Interviewer: The target is a DUF4168 domain-containing protein from an unclassified Sphingomonas, with this sequence: MAMTKCLIGPAAAFSAVVWPAAIPAQDAPLNPSYSQRDIHQYASALFEILAVRRVADGRLKAAPAAERPLIQRQAQTAMTTILAKHGLDEASFNRITAEVQRRPALRRDVRQQVMREGVGF

The starting binder is this nanobody: QVQLVESGGGLVQAGGSLRLSCAASGRTSDIFFTGWFRQAPGKEREFVAAINPDGGWTYYADSVKGRFTISRDNAKNTVYLQMNSLKPEDTAVYYCAAKVFTSRGGRTTFKDYWGQGTQVTVSS

This is the structural model for those sequences.
Amino acid sequence: MAMTKCLIGPAAAFSAVVWPAAIPAQDAPLNPSYSQRDIHQYASALFEILAVRRVADGRLKAAPAAERPLIQRQAQTAMTTILAKHGLDEASFNRITAEVQRRPALRRDVRQQVMREGVGF
Amino acid sequence: QVQLVESGGGLVQAGGSLRLSCAASGRTSDIFFTGWFRQAPGKEREFVAAINPDGGWTYYADSVKGRFTISRDNAKNTVYLQMNSLKPEDTAVYYCAAKVFTSRGGRTTFKDYWGQGTQVTVSS
Repeated sequence: MAMTKCLIGPAAAFSAVVWPAAIPAQDAPLNPSYSQRDIHQYASALFEILAVRRVADGRLKAAPAAERPLIQRQAQTAMTTILAKHGLDEASFNRITAEVQRRPALRRDVRQQVMREGVGF
Repeated sequence: QVQLVESGGGLVQAGGSLRLSCAASGRTSDIFFTGWFRQAPGKEREFVAAINPDGGWTYYADSVKGRFTISRDNAKNTVYLQMNSLKPEDTAVYYCAAKVFTSRGGRTTFKDYWGQGTQVTVSS
């Protein structure tokens, strides 16, 4: 995918967290419960990852084609470092991301925690 | 460097409305979150509302939920706080704040910028 290739590439280990504003609730089998600590851990990493992605997207739009692979590599390294800082890795982060995308209540809880990170002035 | 300038404060009767503006200048593309805070005399500064750069995520203090609406105009680099059904307890200096990300040596950190504040006074 051209858009994903500009940032992380088509097989991005981190889900590009695009939470549709209006995903219909789905009846799905119950899945692992997440504690407030799990939500906080994931949301803290997500907050920083969103910032890295915003910066990288802006740089890619302005960059000559020859510079884009370096920008993408720098963003990938930054995101990997952020995950390690929060006790996560790509597999665990992407697994939680998939659950967040499936479960509206979990998605709401994570969004609220991300906004709390942002207001921690 | 980012500069934030609030405007739109004033005196209003209870039940009235005001719209505050927070105009950002400087390296505004690095702004990640913008929020409104308020401080009444003798009280600690408290959170009011926040919005992310894309405008899709908003967050409100319980005391203003349903009465205040935060929004943004990206073309003008301006964030608004629409305050409806104002009460005397909303009287405070209102501050705009922005969380700006920076990258130094491959590390991403955040720095907070604050405006000078604008007075809102709600009379009985």

All structures and binding changes here are computed predictions, not measurements.

Is the nanobody's D112N mutant going to bind the target worse?

Designer: No, it is predicted to bind about equally. In CDR3, both Asp112 and asparagine rest against target Phe121, so the charge seems dispensable, though binder Trp57 loses contact with target Leu50. The starting design stays.

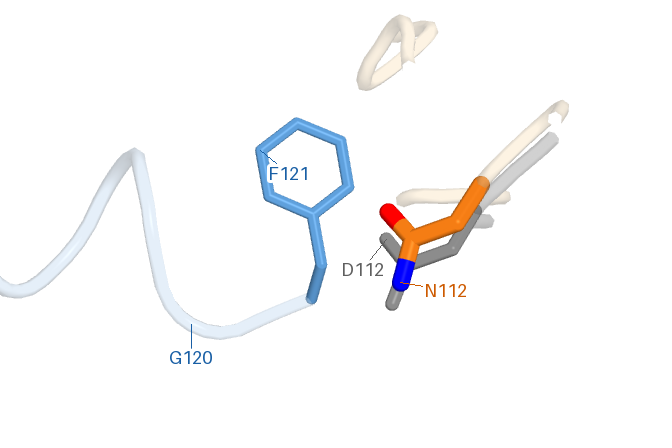
D112N beside target Gly120 and Phe121, with the old side chain gray, the new one orange and target residues blue. Here and below, any dashes link polar atoms that lie close in one sampled model; some don't hold up in repeat predictions, and the text doesn't count them.

Interviewer: Does T58L improve on the starting design?

Designer: No, predicted binding declines. Threonine and leucine at this CDR2 position both only graze target Met115, so the contacts don't explain the drop.

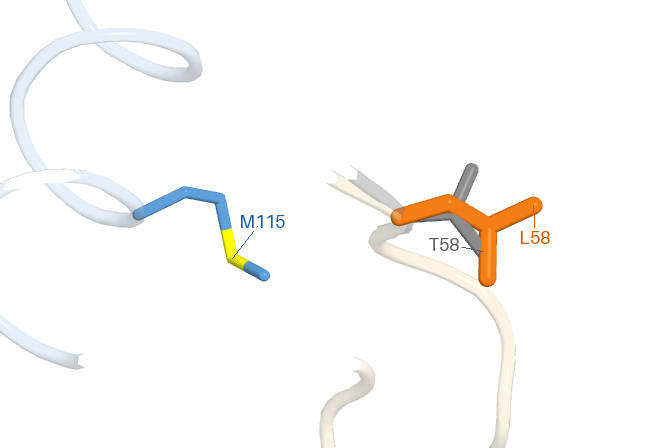
T58L beside target Met115.

Interviewer: Could F33Y with D112G boost affinity?

Designer: No, the pair is expected to reduce it sharply. Originally, Phe33 in CDR1 lies against target Met115 and Gly118, and binder Asp112 against target Phe121. The mutant cannot be placed reliably, so its contacts are unknown.

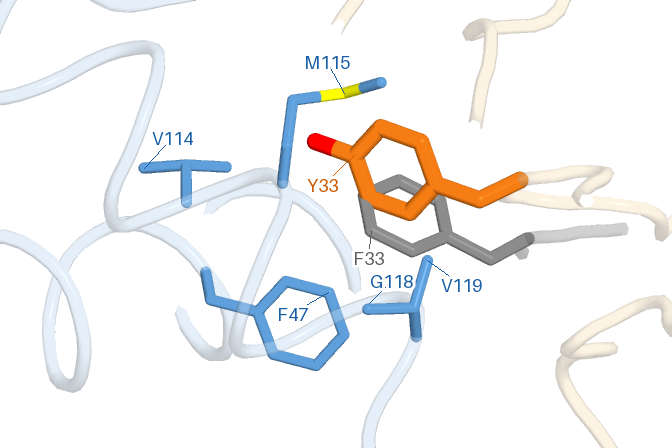
F33Y with target Phe47, Met115, Gly118 and Val119.

Interviewer: Will I31T with F33N weaken binding?

Designer: Yes, in the prediction. In CDR1, Thr31 gains a backbone hydrogen bond to target Arg54, which isoleucine only brushes. But Asn33 keeps only target Gly118 and loses Met115. Giving up that hydrophobic contact may outweigh the new bond, though the two mutations aren't separated.

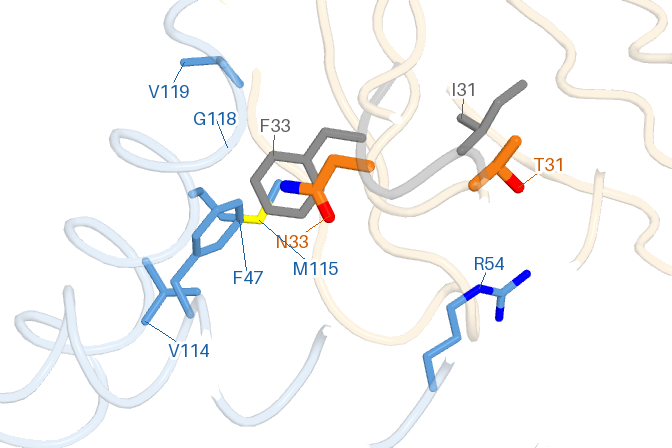
F33N and I31T with target Arg54, Met115 and Gly118.

Interviewer: Does F32Y with K99Q bind better than the starting design?

Designer: No, computed binding falls. Tyr32 in CDR1 keeps phenylalanine's contacts with target Phe47, Leu50 and Ala51, adding a hydrogen bond to that Phe47's backbone. In CDR3, Lys99 touches target Phe47, Gly118 and Phe121, while glutamine reaches only Phe121. Lysine's long hydrocarbon stem may be useful packing material.

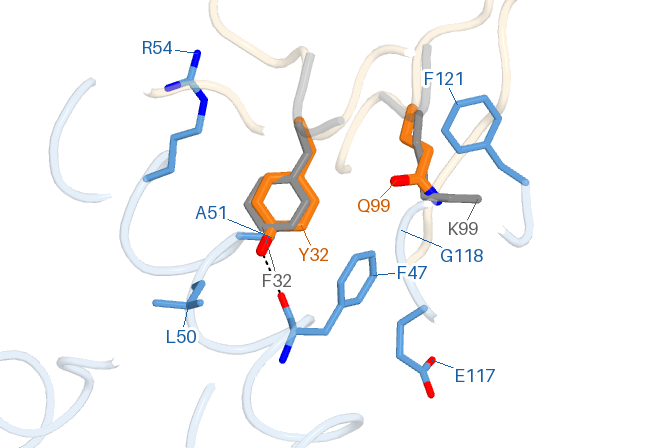
F32Y and K99Q with target Phe47, Leu50, Ala51, Gly118 and Phe121.

Interviewer: Could F32W with K99S strengthen binding?

Designer: No, predicted binding is far weaker, with no trustworthy arrangement of the complex. Tryptophan might crowd the patch around target Ala51, and serine may be too short to replace lysine's packing, but both ideas are conjecture.

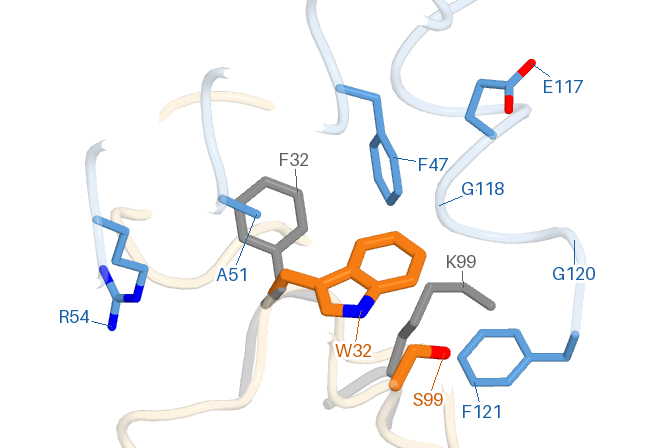
F32W and K99S laid onto the earlier design's pose, with target Phe47, Ala51, Gly118 and Phe121.

Interviewer: Is F32H with S103L going to bind worse?

Designer: No, it is predicted to bind better, and becomes the best design so far. His32 retains the packing against target Phe47, Leu50 and Ala51 and hydrogen-bonds to that Phe47's backbone. In CDR3, Ser103 hardly reaches target Arg59, whereas Leu103 makes a backbone hydrogen bond to it and a hydrophobic contact with target Val55. Either mutation could supply the gain.

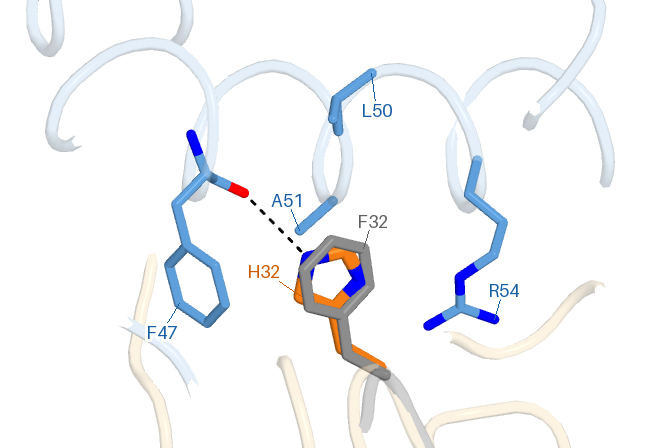
F32H with target Phe47, Leu50, Ala51 and Arg54.

Interviewer: Does adding G56R improve on that design?

Designer: No, modelled binding is on a par, so it isn't kept. Gly56 in CDR2 has no stable contact, and arginine only skims target Cys6, probably too peripheral to matter.

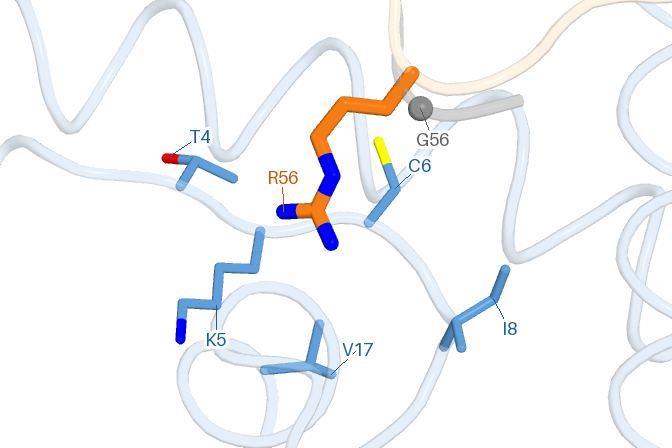
G56R near target Thr4, Lys5 and Cys6.

Interviewer: Could F33M boost affinity?

Designer: Yes, it is expected to, and it is carried forward. At this stage binder Phe33 touches target Met115, Gly118, Val119 and Phe121. Methionine keeps the first two and reaches target Phe47. A flexible hydrophobic chain may fit here better than a rigid ring, even though binder Lys99 loses a hydrogen bond to the backbone of target Gly120.

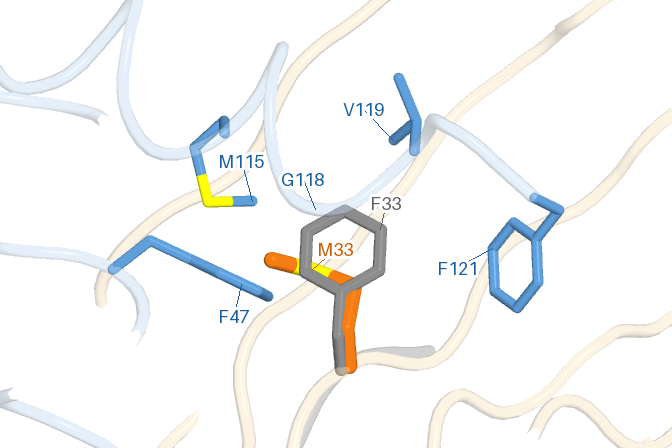
F33M among target Phe47, Met115, Gly118, Val119 and Phe121.

Interviewer: Will Y59N with F110Y bind worse?

Designer: Yes, far worse by prediction. Tyr59 in CDR2 lies along target Gln112, Met115, Arg116 and Val119 and hydrogen-bonds to Arg116, while asparagine retains only Met115. In CDR3, Tyr110 preserves phenylalanine's contacts with target Phe47, Glu48 and Ala51. That points toward the loss of Tyr59, without isolating it.

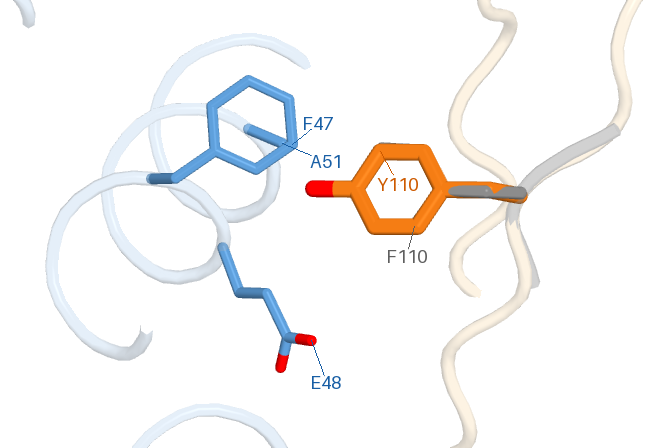
F110Y with target Phe47, Glu48 and Ala51.

Interviewer: Does Y59D with F101L improve on the best design so far?

Designer: No, computed binding drops steeply. Leu101 in CDR3 touches target Ala51, Val52 and Val55, as phenylalanine does. Asp59, however, keeps only target Met115 and loses the bond to Arg116. A short acidic side chain seems unable to cover this stretch of helix.

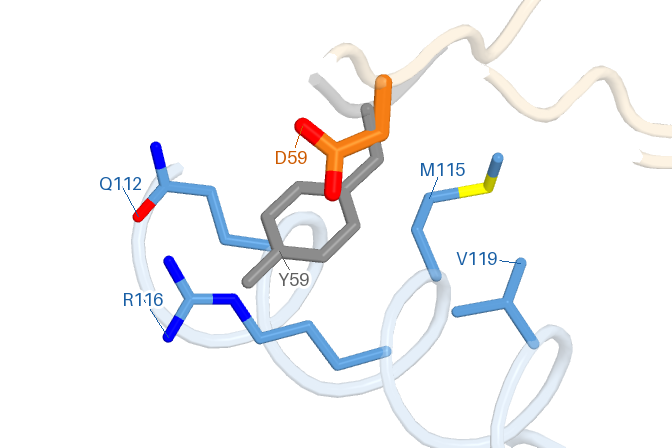
Y59D with target Gln112, Met115, Arg116 and Val119.

Interviewer: Could G55E strengthen binding?

Designer: No, it is expected to stay level, so glycine remains. This CDR2 position goes from no lasting contact to a glancing one with target Leu50. Binder Asp54 gains a salt bridge to target Arg54 while framework Phe37 loses target Val119, with no evident net benefit.

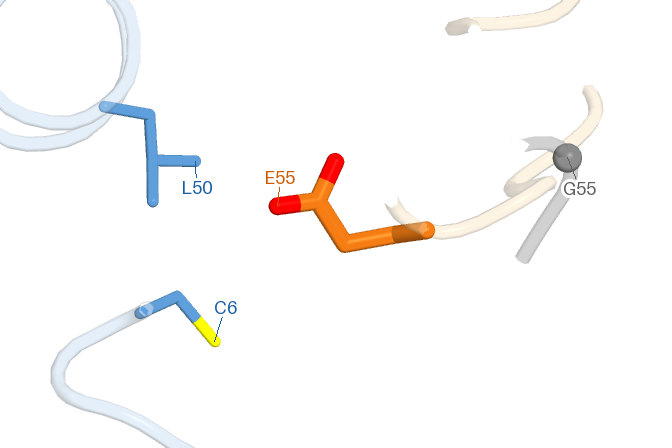
G55E near target Cys6 and Leu50, with the old binder laid onto the new pose.

Interviewer: Is S29D with H32V going to bind worse?

Designer: No, it is predicted to bind better, and both mutations are kept. In CDR1, Asp29 makes a backbone hydrogen bond to target Arg54, which serine scarcely meets, and its negative charge may suit that arginine. Val32 touches only target Ala51, giving up histidine's hydrogen bond and its packing with target Phe47 and Leu50. Binder Lys99 regains its bond to target Gly120, while Leu103 leaves target Val55. Valine could be helping or merely tolerated.

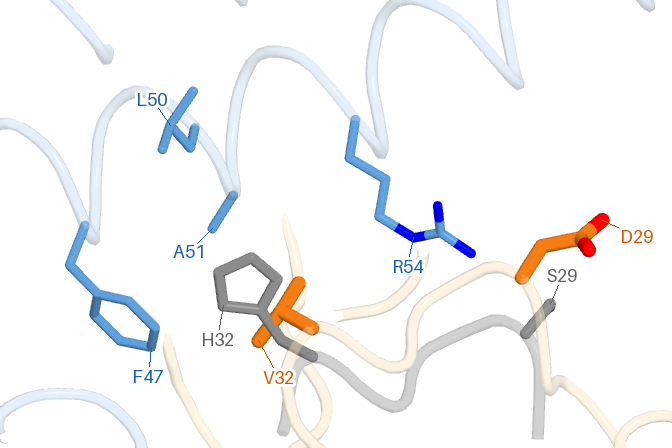
H32V and S29D with target Phe47, Leu50, Ala51 and Arg54.

Interviewer: Does V32I with L103W improve on that?

Designer: No, predicted binding declines. Ile32 adds target Phe47 to valine's contact with Ala51. Trp103 keeps the backbone bond to target Arg59 and spreads over target residues including Val52, Val55, Gln74 and Ala78. Binder Phe110 loses target Ala51, but the contacts don't clearly explain the result. More contact needn't mean a better fit.

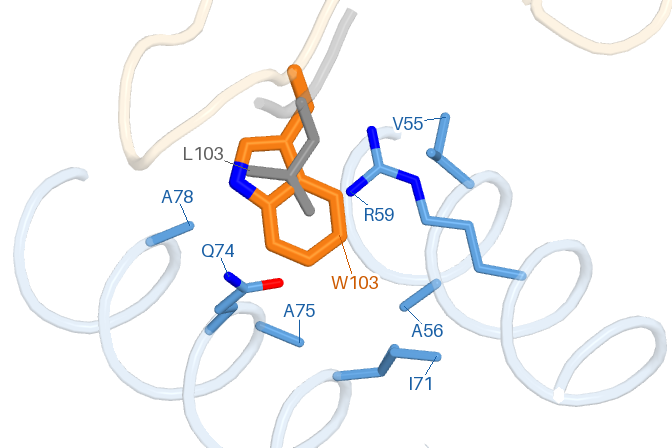
L103W with target Val55, Arg59, Gln74 and Ala78.

Interviewer: Could W57Y with A97S boost affinity?

Designer: No, the pair is expected to lower it. Trp57 in CDR2 nestles among target Phe14, Leu50, Arg111, Val114 and Met115. Tyrosine keeps Arg111 and Met115 and picks up target Met3, with a hydrogen bond to its backbone. In CDR3, Ser97 loses alanine's contact with target Phe121, as does nearby Lys99. Either site's lost hydrophobic packing could be responsible.

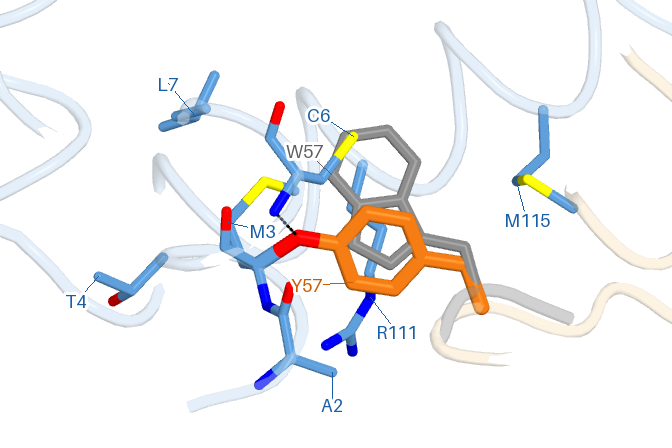
W57Y with target Met3, Arg111 and Met115.

Interviewer: Will I31T with M33F weaken binding?

Designer: Yes, as modelled. Thr31 keeps the backbone bond that isoleucine now makes to target Arg54. Phe33 adds target Val119 to methionine's current partners, Met115, Gly118 and Phe121, while binder Lys99 loses its bond to target Gly120. This agrees with the earlier preference for methionine, though threonine may contribute.

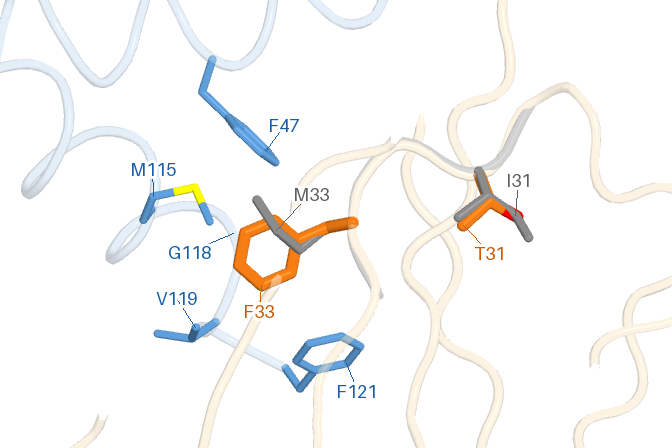
M33F and I31T with target Met115, Gly118, Val119 and Phe121.

Interviewer: Does I51M with W57Q bind better than the best design so far?

Designer: No, computed binding falls. Either residue at CDR2 position 51 only grazes target Met115. Gln57 retains just Met115 from tryptophan's broad patch, and binder Asp29 loses its bond to target Arg54. Removing the large ring is the likelier cause.

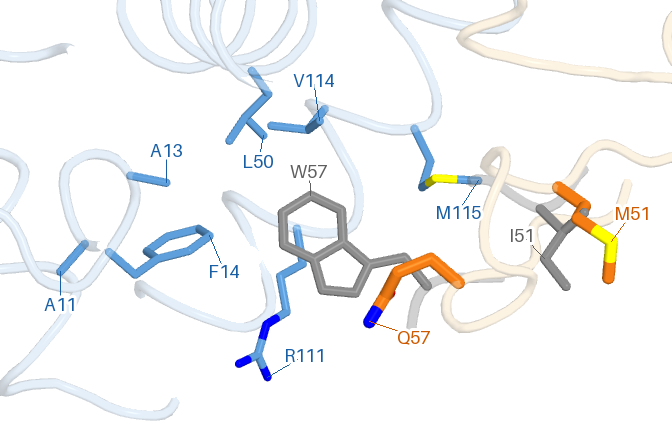
W57Q and I51M with target Phe14, Leu50, Arg111, Val114 and Met115.

Interviewer: Could Y59E with D112V strengthen binding?

Designer: No, a large loss is predicted. Val112 still meets target Phe121, but Glu59 keeps only target Met115, losing Val119 and both the packing and the hydrogen bond with Arg116. Negative charge near that arginine seems a poor substitute for tyrosine's ring, although valine's effect isn't separated.

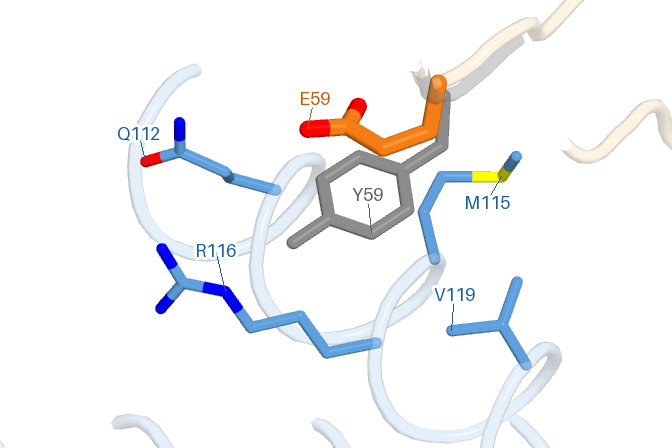
Y59E with target Gln112, Met115, Arg116 and Val119.

Interviewer: Which design is best overall?

Designer: The one carrying S29D, F32V, F33M and S103L relative to the start. It is predicted to bind far better than the starting nanobody, with a confidently modelled interface.

Its sequence is: QVQLVESGGGLVQAGGSLRLSCAASGRTDDIVMTGWFRQAPGKEREFVAAINPDGGWTYYADSVKGRFTISRDNAKNTVYLQMNSLKPEDTAVYYCAAKVFTLRGGRTTFKDYWGQGTQVTVSS

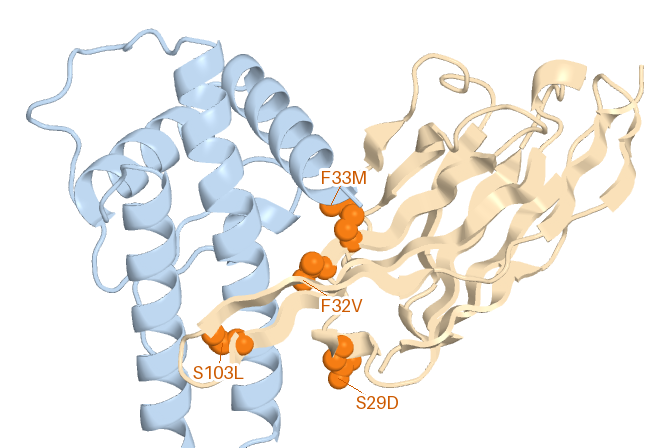
The final complex, with the target pale blue, the binder pale orange and side chains that differ from the start as orange spheres.

Interviewer: What does this target want from a binder?

Designer: The predictions favor a largely hydrophobic surface with two aromatic anchors in CDR2. Trp57 spans target Phe14, Leu50, Val114 and Met115, while Tyr59 covers target Met115, Arg116 and Val119. Every mutant replacing either fares worse, especially at 59, though each carries a second mutation.

At binder position 33, flexible methionine is favored over phenylalanine, the one gain traced to a single mutation. It joins Phe37, Ala97, Lys99, Asp112 and Trp114 around target Phe121. Lysine's length appears useful there, while position 112 tolerates neutral asparagine.

Along the target helix bearing Ala51, binder Val32, Phe101 and Phe110 provide nonpolar packing. Binder Asp29 and Ile31 make backbone hydrogen bonds to target Arg54, and Leu103 makes one to target Arg59. The residues at 29, 32 and 103 are supported only as members of pairs.

The predictions discourage smaller polar replacements at binder positions 33, 57, 59 and 99, leucine at 58, and extra bulk at 32 and 103 together. Adding charged side chains at the outlying positions 55 and 56 brings no expected gain.